Mutating an antibody against a bacterial tRNA-binding domain

The starting design was an antibody Fv, a pair of heavy and light variable domains, modelled against a bacterial tRNA-binding domain-containing protein. It sat mainly over a positively charged loop of the target. No structure or effect described here was measured; all came from computer prediction.

Target sequence: MTTITYEEFERVNLRSGTIVKVEEFPRAKKPAFKVWADFGPEIGVLQTSAQVTVHYTPQFLIGRQIVGCVNLGEKNIAGFTSQFLLVGFADESGAICLITVDPKVPNGQKMH

Starting design: VH: EVQLVESGGGLVQPGGSLRLSCAASEFILSDYVMSWVRQAPGKGLEWVSVIARDGDTDYADSVKGRFTISRDNSKNTLYLQMNSLRAEDTGVYYCARFNNRGQAYWGQGTLVTVSS VL: DIQMTQSPSSLSASVGDRVTITCQASQDIFFEFNWYQQKPGKAPKLLIFDASRLQTGVPSRFSASGSGTDFTFTISSLQPEDIATYYCHQDLDTSDTFGQGTRLEIK

Folding the sequences together gives this model.
Amino acid sequence: MTTITYEEFERVNLRSGTIVKVEEFPRAKKPAFKVWADFGPEIGVLQTSAQVTVHYTPQFLIGRQIVGCVNLGEKNIAGFTSQFLLVGFADESGAICLITVDPKVPNGQKMH
Amino acid sequence: EVQLVESGGGLVQPGGSLRLSCAASEFILSDYVMSWVRQAPGKGLEWVSVIARDGDTDYADSVKGRFTISRDNSKNTLYLQMNSLRAEDTGVYYCARFNNRGQAYWGQGTLVTVSS
Amino acid sequence: DIQMTQSPSSLSASVGDRVTITCQASQDIFFEFNWYQQKPGKAPKLLIFDASRLQTGVPSRFSASGSGTDFTFTISSLQPEDIATYYCHQDLDTSDTFGQGTRLEIK
Repeated sequence: MTTITYEEFERVNLRSGTIVKVEEFPRAKKPAFKVWADFGPEIGVLQTSAQVTVHYTPQFLIGRQIVGCVNLGEKNIAGFTSQFLLVGFADESGAICLITVDPKVPNGQKMH
Repeated sequence: EVQLVESGGGLVQPGGSLRLSCAASEFILSDYVMSWVRQAPGKGLEWVSVIARDGDTDYADSVKGRFTISRDNSKNTLYLQMNSLRAEDTGVYYCARFNNRGQAYWGQGTLVTVSS
Repeated sequence: DIQMTQSPSSLSASVGDRVTITCQASQDIFFEFNWYQQKPGKAPKLLIFDASRLQTGVPSRFSASGSGTDFTFTISSLQPEDIATYYCHQDLDTSDTFGQGTRLEIK
């Protein structure tokens, strides 16, 4: 396993955010939602496509605090531009389980 | 369990037309993105066309303007209308529902031969 | 269009050998990547999905790794029933792109 430095770890810009809007995404090849998250006043609201339809509904997602990687650049998926990676873990079935912050923190906090 | 069964292949002359069908069972076809993939004899797999859950469609450049993907939700059946057929369209045509959490399904394929 | 470059195009190995196949995507596809096995006259069979996850019923001698643009498929100890053509596949966008295939034969 290759070792990284602390500086390399810090280059991955993981931030706390809160989901503020969710839409269906029927054009997406795999079941997904369009998700908008508020990453605080410095970063603002960013959008992404996320395959989080198995364990979550739009109603459950709105207001949820999440972790996003905001420095991977933009990707266009099925005509929708993704500006961050909504991070999580796959369970045994491959369904994504989201990471949250407990207790809640201000939006835009950088992961250390 | 989940099955996809293609039909409608056969021998056709260049410039001719053929309509392929893919009957789906044990799932609602319109709940998934569905695709056609073909394979020329001795060659690799080539994506042909896709229909999204909302009915939006897309095509490979090699077939755009000649092929039309469609579905009939009341019959749970996917179609590929192939017009202005060429020799290079010869191959086995598969309908597929690609990977969704380890669930990928392909039909048995139907052979299309475009020859004089 | 996302292009998938698969290597090698053919491979001959003995029973018990370790076999490695690689695939490179023309752009970052994260882990939206699969490996298929196809035997003559049969439809492709999904072996590995999401870059590294084994499909149910696939023997543990099959494994895969990678993310982003570089992906690797390994058979740890080749068996006679593993004779097939293997395809990499990206499913990030709606145009499902496959590698050109690797034909695997037993010496």

Residues are numbered sequentially along each chain, not by an antibody numbering scheme. The target loop ran from Phe25 to Pro31. Its Arg27 formed a salt bridge with heavy Asp56, its Lys29 with light Asp96, and its Lys30 with light Glu32, Asp50 and Asp91, while heavy Arg53 hydrogen-bonded to the loop backbone. Beyond the loop, heavy Arg101 lay against target Gly94 and Ala95, and light Phe30 and Leu92 touched target Lys75 and Ile77, respectively. Each variant was made from, and compared with, the best design so far, called the baseline.

Heavy V33W, in CDR-H1, left predicted binding about the same. Valine had touched only target Lys29, whereas tryptophan also covered Arg27 and Ala28 and hydrogen-bonded to the Ala28 backbone. Other backbone hydrogen bonds appeared, but heavy Ala52 and Asp54 lost their packing against the loop. The large ring may have traded one set of contacts for another, and valine was retained.

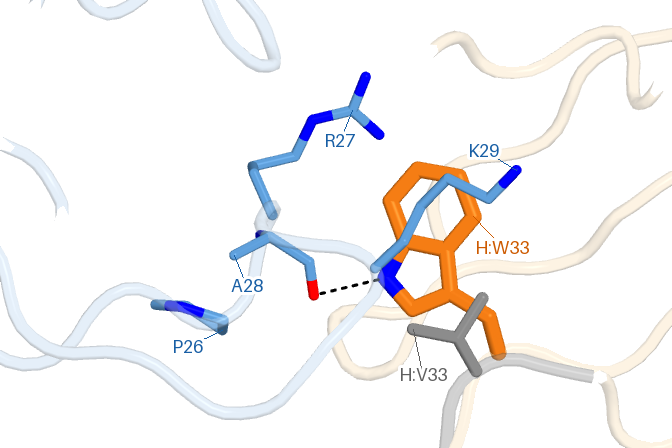
Heavy V33W beside target Pro26 to Lys29, with the old side chain in gray, the new one in orange and target residues in blue. Only one of the repeated predictions is pictured each time, with dashes for its possible hydrogen bonds; the discussion ignores those that don't recur across predictions.

Heavy R101Y, in CDR-H3, was computed to be neutral. Tyrosine kept arginine's contacts with target Gly94 and Ala95 and also reached Val54. The extra reach brought no evident benefit, so the baseline stood.

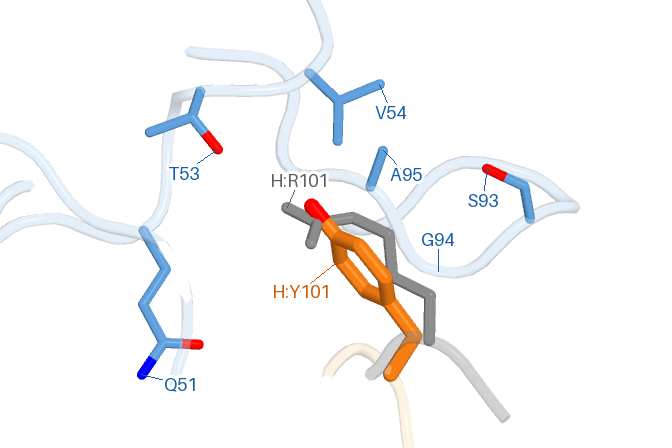
Heavy R101Y with target Val54, Ser93, Gly94 and Ala95.

Light S95R, in CDR-L3, made no appreciable difference to the prediction and was set aside. Neither serine nor arginine held a lasting contact with the target, consistent with a side chain outside the interface.

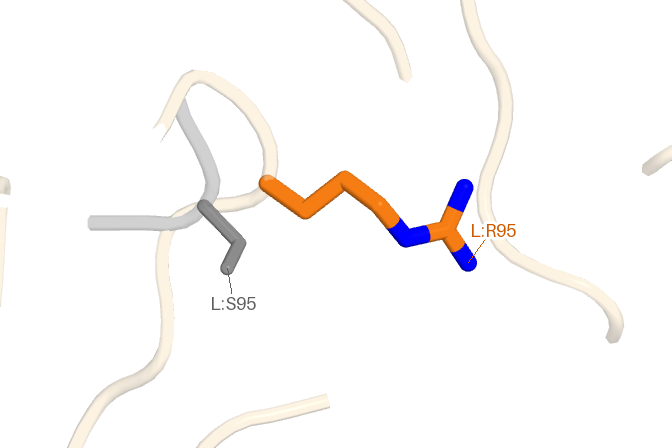
Light S95R, with no target residue near enough to be drawn.

Heavy R101L was predicted to improve binding. Leucine rested on target Gly94, no longer steadily touching Ala95, and heavy Asp54 gained contact with target Arg27. Glycine and alanine offer a small, uncharged surface, which plausibly suited a compact hydrocarbon better than charged arginine or bulky tyrosine. Leu101 entered the baseline.

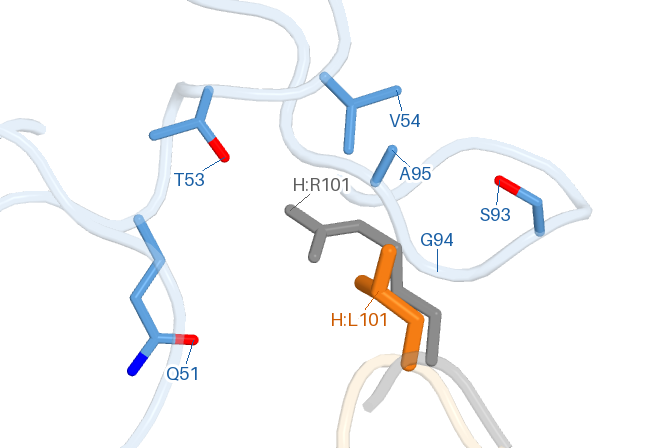
Heavy R101L with target Val54, Ser93, Gly94 and Ala95.

For light F30R, in CDR-L1, the predicted effect was positive. Phenylalanine had no persistent target contact in this baseline, while arginine lay along target Lys75, and the backbone of light Asp28 gained a hydrogen bond to that lysine. Like charges ordinarily repel, so the benefit may have come from packing between their carbon chains or from the neighboring bond. The mutation was carried forward.

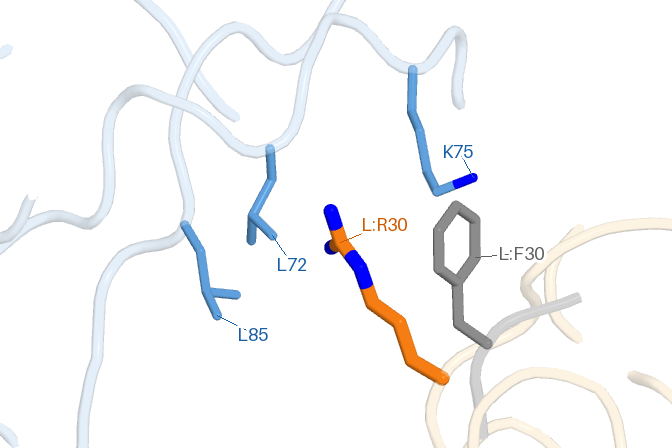
Light F30R with target Leu72, Lys75 and Leu85.

Heavy L101N was computed to be unfavorable. Leucine, which in the current baseline covered both target Gly94 and Ala95, gave way to an asparagine that hydrogen-bonded to the Ser93 backbone. Light Arg53 lost its hold on target Asp91 and Gly94, and light Asp28 its bond to Lys75. The new polar bond apparently could not repay these losses, and leucine stayed.

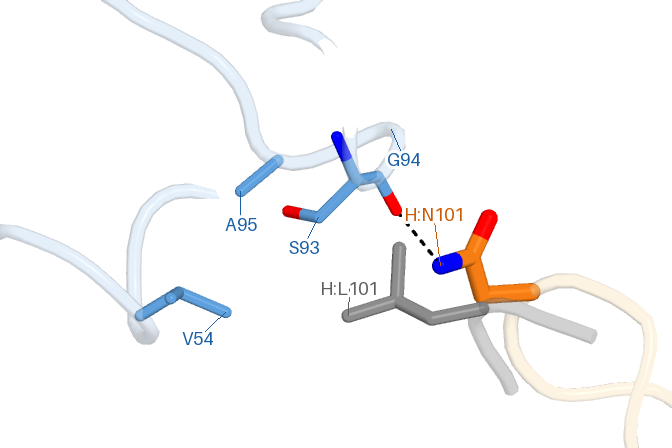
Heavy L101N with target Val54, Ser93, Gly94 and Ala95.

Heavy L101K was also less likely to bind, by the model, and was dropped. Lysine only grazed target Ser93 and Gly94, giving up leucine's packing. Together, the substitutions at this position suggested that the patch preferred a medium-sized nonpolar side chain to a polar, charged or larger one.

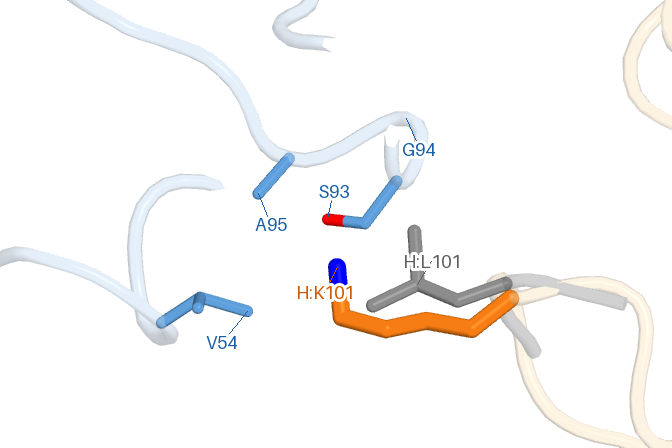
Heavy L101K with target Val54, Ser93, Gly94 and Ala95.

The combination heavy A52M + light L92Y + light T94D was predicted to improve binding greatly. In CDR-H2, methionine preserved alanine's contact with target Arg27. In CDR-L3, tyrosine kept leucine's contact with Ile77 and extended to Lys75, and aspartate formed a salt bridge with Arg27, which threonine had merely brushed. Heavy Arg53 and light Asp28 lost some hydrogen bonds. Added charge pairing and broader packing could both have helped, but no single mutation could be credited. All three joined the baseline.

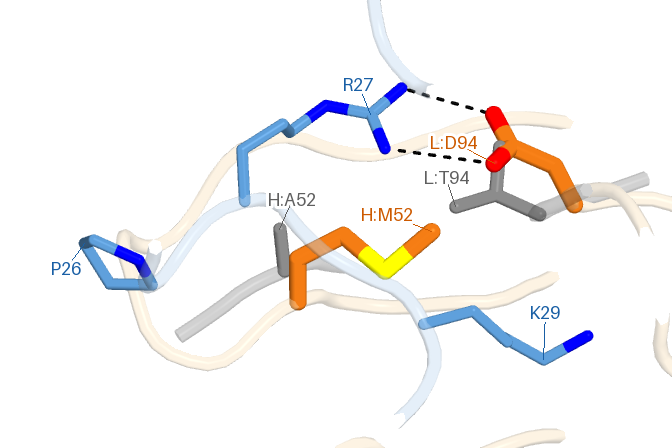
Heavy A52M and light T94D with target Pro26, Arg27 and Lys29.

Heavy Q103L, in CDR-H3, had a strongly negative predicted effect and was discarded. Neither side chain was in steady contact with the target, yet the interface shifted. Heavy Leu101 left target Gly94 and Ala95, heavy Arg53 exchanged packing on Pro26 for Pro31, and heavy Phe98 met Lys29 and Lys30. Glutamine may have supported the shape of CDR-H3, although the contacts did not establish this.

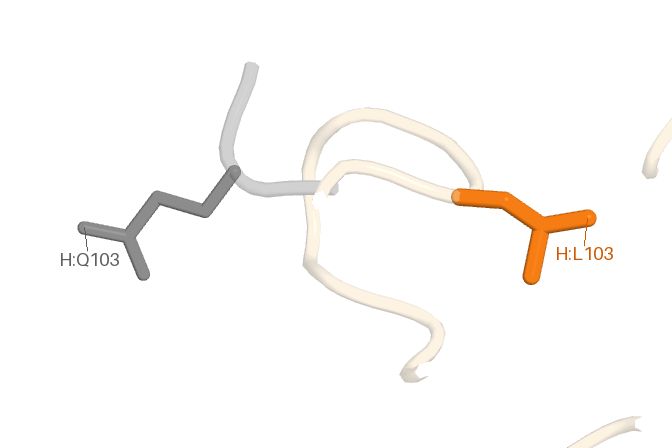
Heavy Q103L, with the old binder laid onto the new pose and no target residue near enough to be drawn.

Heavy D56L, in CDR-H2, was predicted to impair binding. Leucine still touched target Arg27 but could not replace aspartate's salt bridge. Light Asp94 also lost its bridge to that arginine, and heavy Met52 its packing. A new bridge from heavy Asp54 evidently did not compensate, so Asp56 was kept, its charge probably helping to position Arg27.

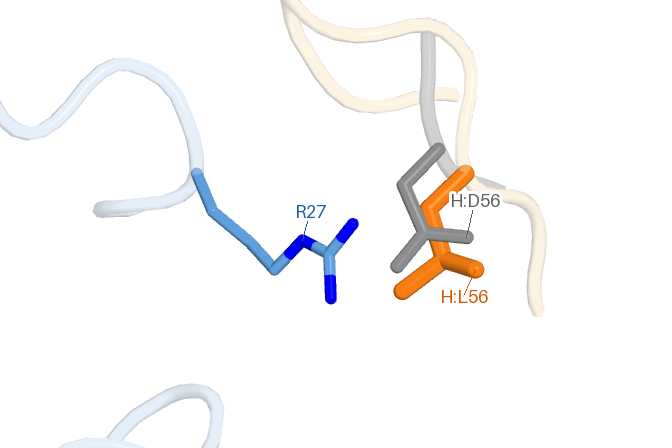
Heavy D56L with target Arg27.

With heavy D58E, also in CDR-H2, predicted binding was essentially unchanged. The longer glutamate formed a salt bridge with target Arg27, which aspartate had not steadily reached. That arginine already had acidic partners, so another may have added little. The mutation was not adopted.

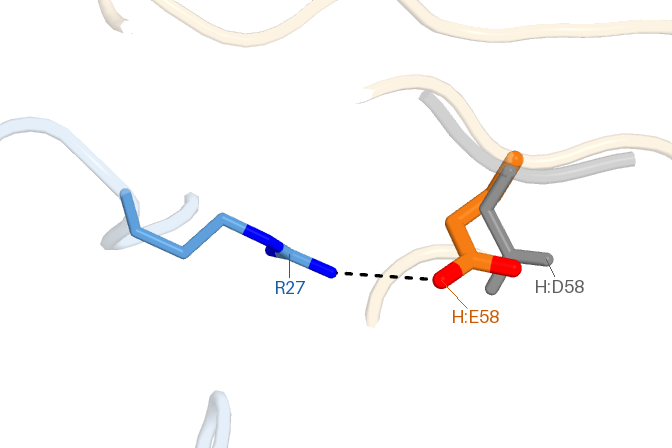
Heavy D58E with target Arg27.

Heavy F98T, in CDR-H3, was more likely to bind, by the model. Phenylalanine had made no consistent target contact, whereas the smaller threonine packed against target Lys29. Removing the ring perhaps let the lysine settle more comfortably between the antibody loops. This variant became the baseline.

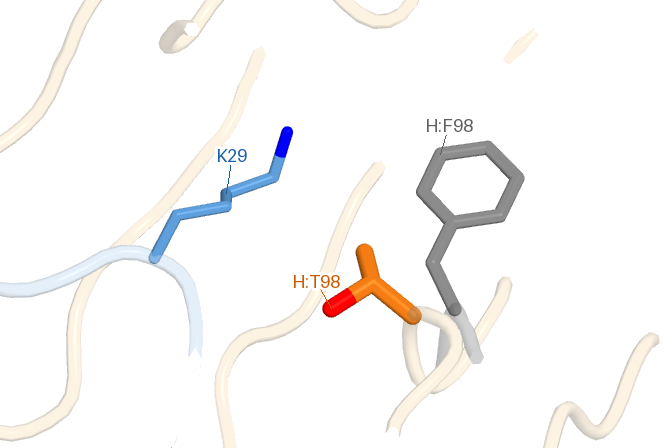
Heavy F98T with target Lys29.

Heavy M52G was computed to be highly unfavorable. Methionine had by now packed on both target Arg27 and Lys29, and glycine touched neither. The salt bridge from light Asp28 to target Lys75 also disappeared, as did the packing of light Glu32 on Lys30. Glycine probably left a gap beside the basic side chains and may have loosened CDR-H2. Methionine was retained.

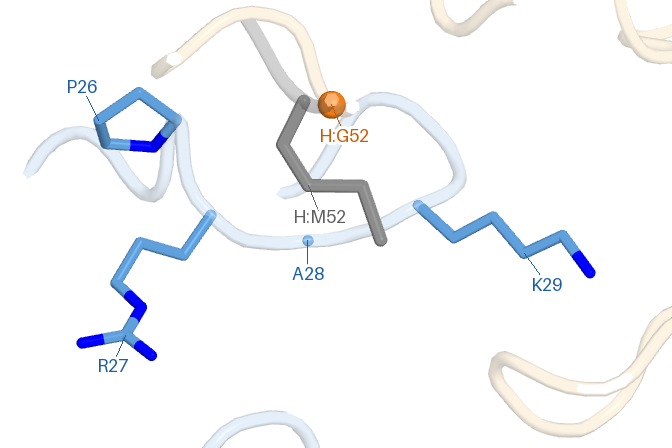
Heavy M52G with target Pro26 to Lys29.

Heavy M52W + heavy L101E + light Y92W was far less likely to bind, by the model, and was rejected. The replaced residues had packed on target Arg27 and Lys29, on Gly94 and Ala95, and on Ile77, respectively. The variant could not be placed reliably on the target, so its contacts were unknown. Crowding by tryptophan or a charge on the nonpolar patch were possible causes, but could not be separated.

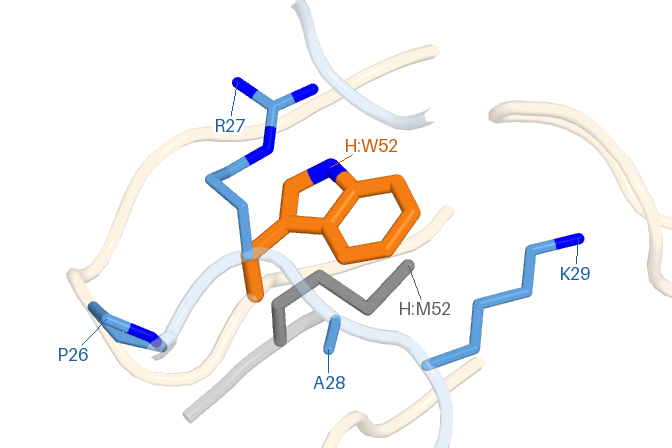
Heavy M52W with target Pro26 to Lys29.

For heavy R53L + heavy N100Q + light D28W, the predicted effect was strongly negative. Leucine stayed against target Pro26, with a hydrogen bond between their backbones, but lacked arginine's contact with Pro31 and its bonds to the backbone of Ala28 and Lys30. Glutamine touched Pro31 as asparagine had, while tryptophan forfeited aspartate's salt bridge with Lys75. Elsewhere, light Glu32 lost its bridge to Lys30, heavy Thr98 left Lys29, and light Tyr92 moved from Ile77 to Lys75. Lost polar anchors were a plausible cause, though no one mutation could be blamed. The baseline was unchanged.

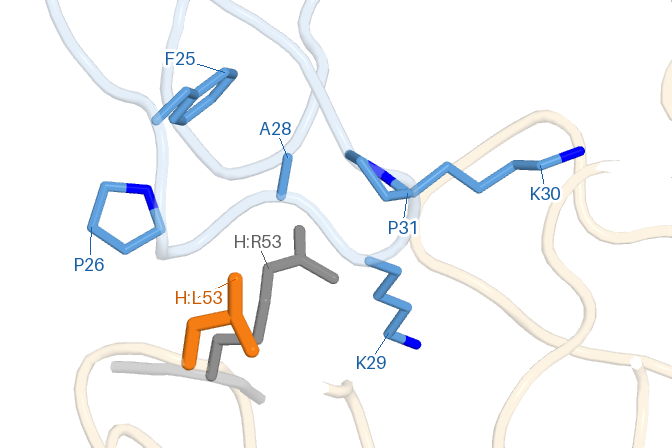
Heavy R53L with target Phe25, Pro26 and Ala28 to Pro31.

The best design overall carried heavy A52M + F98T + R101L and light F30R + L92Y + T94D. Its interface was modelled with confidence, and it was predicted to bind far better than the starting design.

Final design: VH: EVQLVESGGGLVQPGGSLRLSCAASEFILSDYVMSWVRQAPGKGLEWVSVIMRDGDTDYADSVKGRFTISRDNSKNTLYLQMNSLRAEDTGVYYCARTNNLGQAYWGQGTLVTVSS VL: DIQMTQSPSSLSASVGDRVTITCQASQDIRFEFNWYQQKPGKAPKLLIFDASRLQTGVPSRFSASGSGTDFTFTISSLQPEDIATYYCHQDYDDSDTFGQGTRLEIK

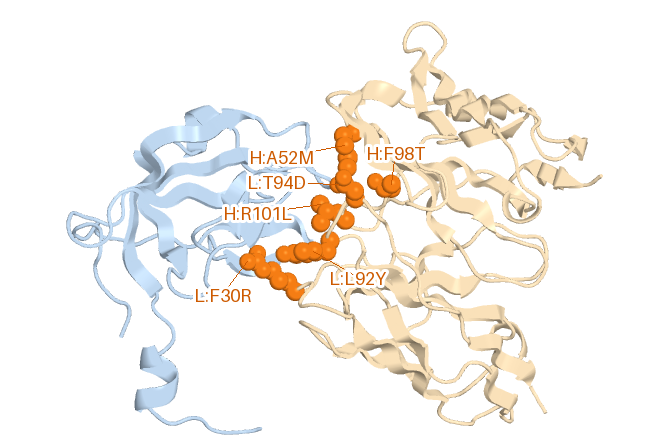
The final complex, with the target in pale blue, the binder in pale orange and side chains that differ from the start as orange spheres.

The predictions favored a binder that met the target's basic loop with acidic side chains: heavy Asp56 and light Asp94 for Arg27, light Asp96 for Lys29, and light Glu32, Asp50 and Asp91 for Lys30. They also favored close packing around those charges, from methionine at heavy 52 and a small threonine at heavy 98, with heavy Arg53 bonding to the loop backbone. At the edges, the preferred design placed compact, nonpolar heavy Leu101 on target Gly94 and Ala95, light Tyr92 on Ile77, and light Asp28 and Arg30 beside Lys75, the arginine despite its like charge.

The predictions argued against a nonpolar replacement for heavy Asp56, glycine at heavy 52, asparagine or lysine at heavy 101, and leucine in place of heavy Gln103, even though that residue lay off the interface. Extra contacts alone, whether from a larger ring or from another salt bridge to Arg27, did not ensure better predicted binding.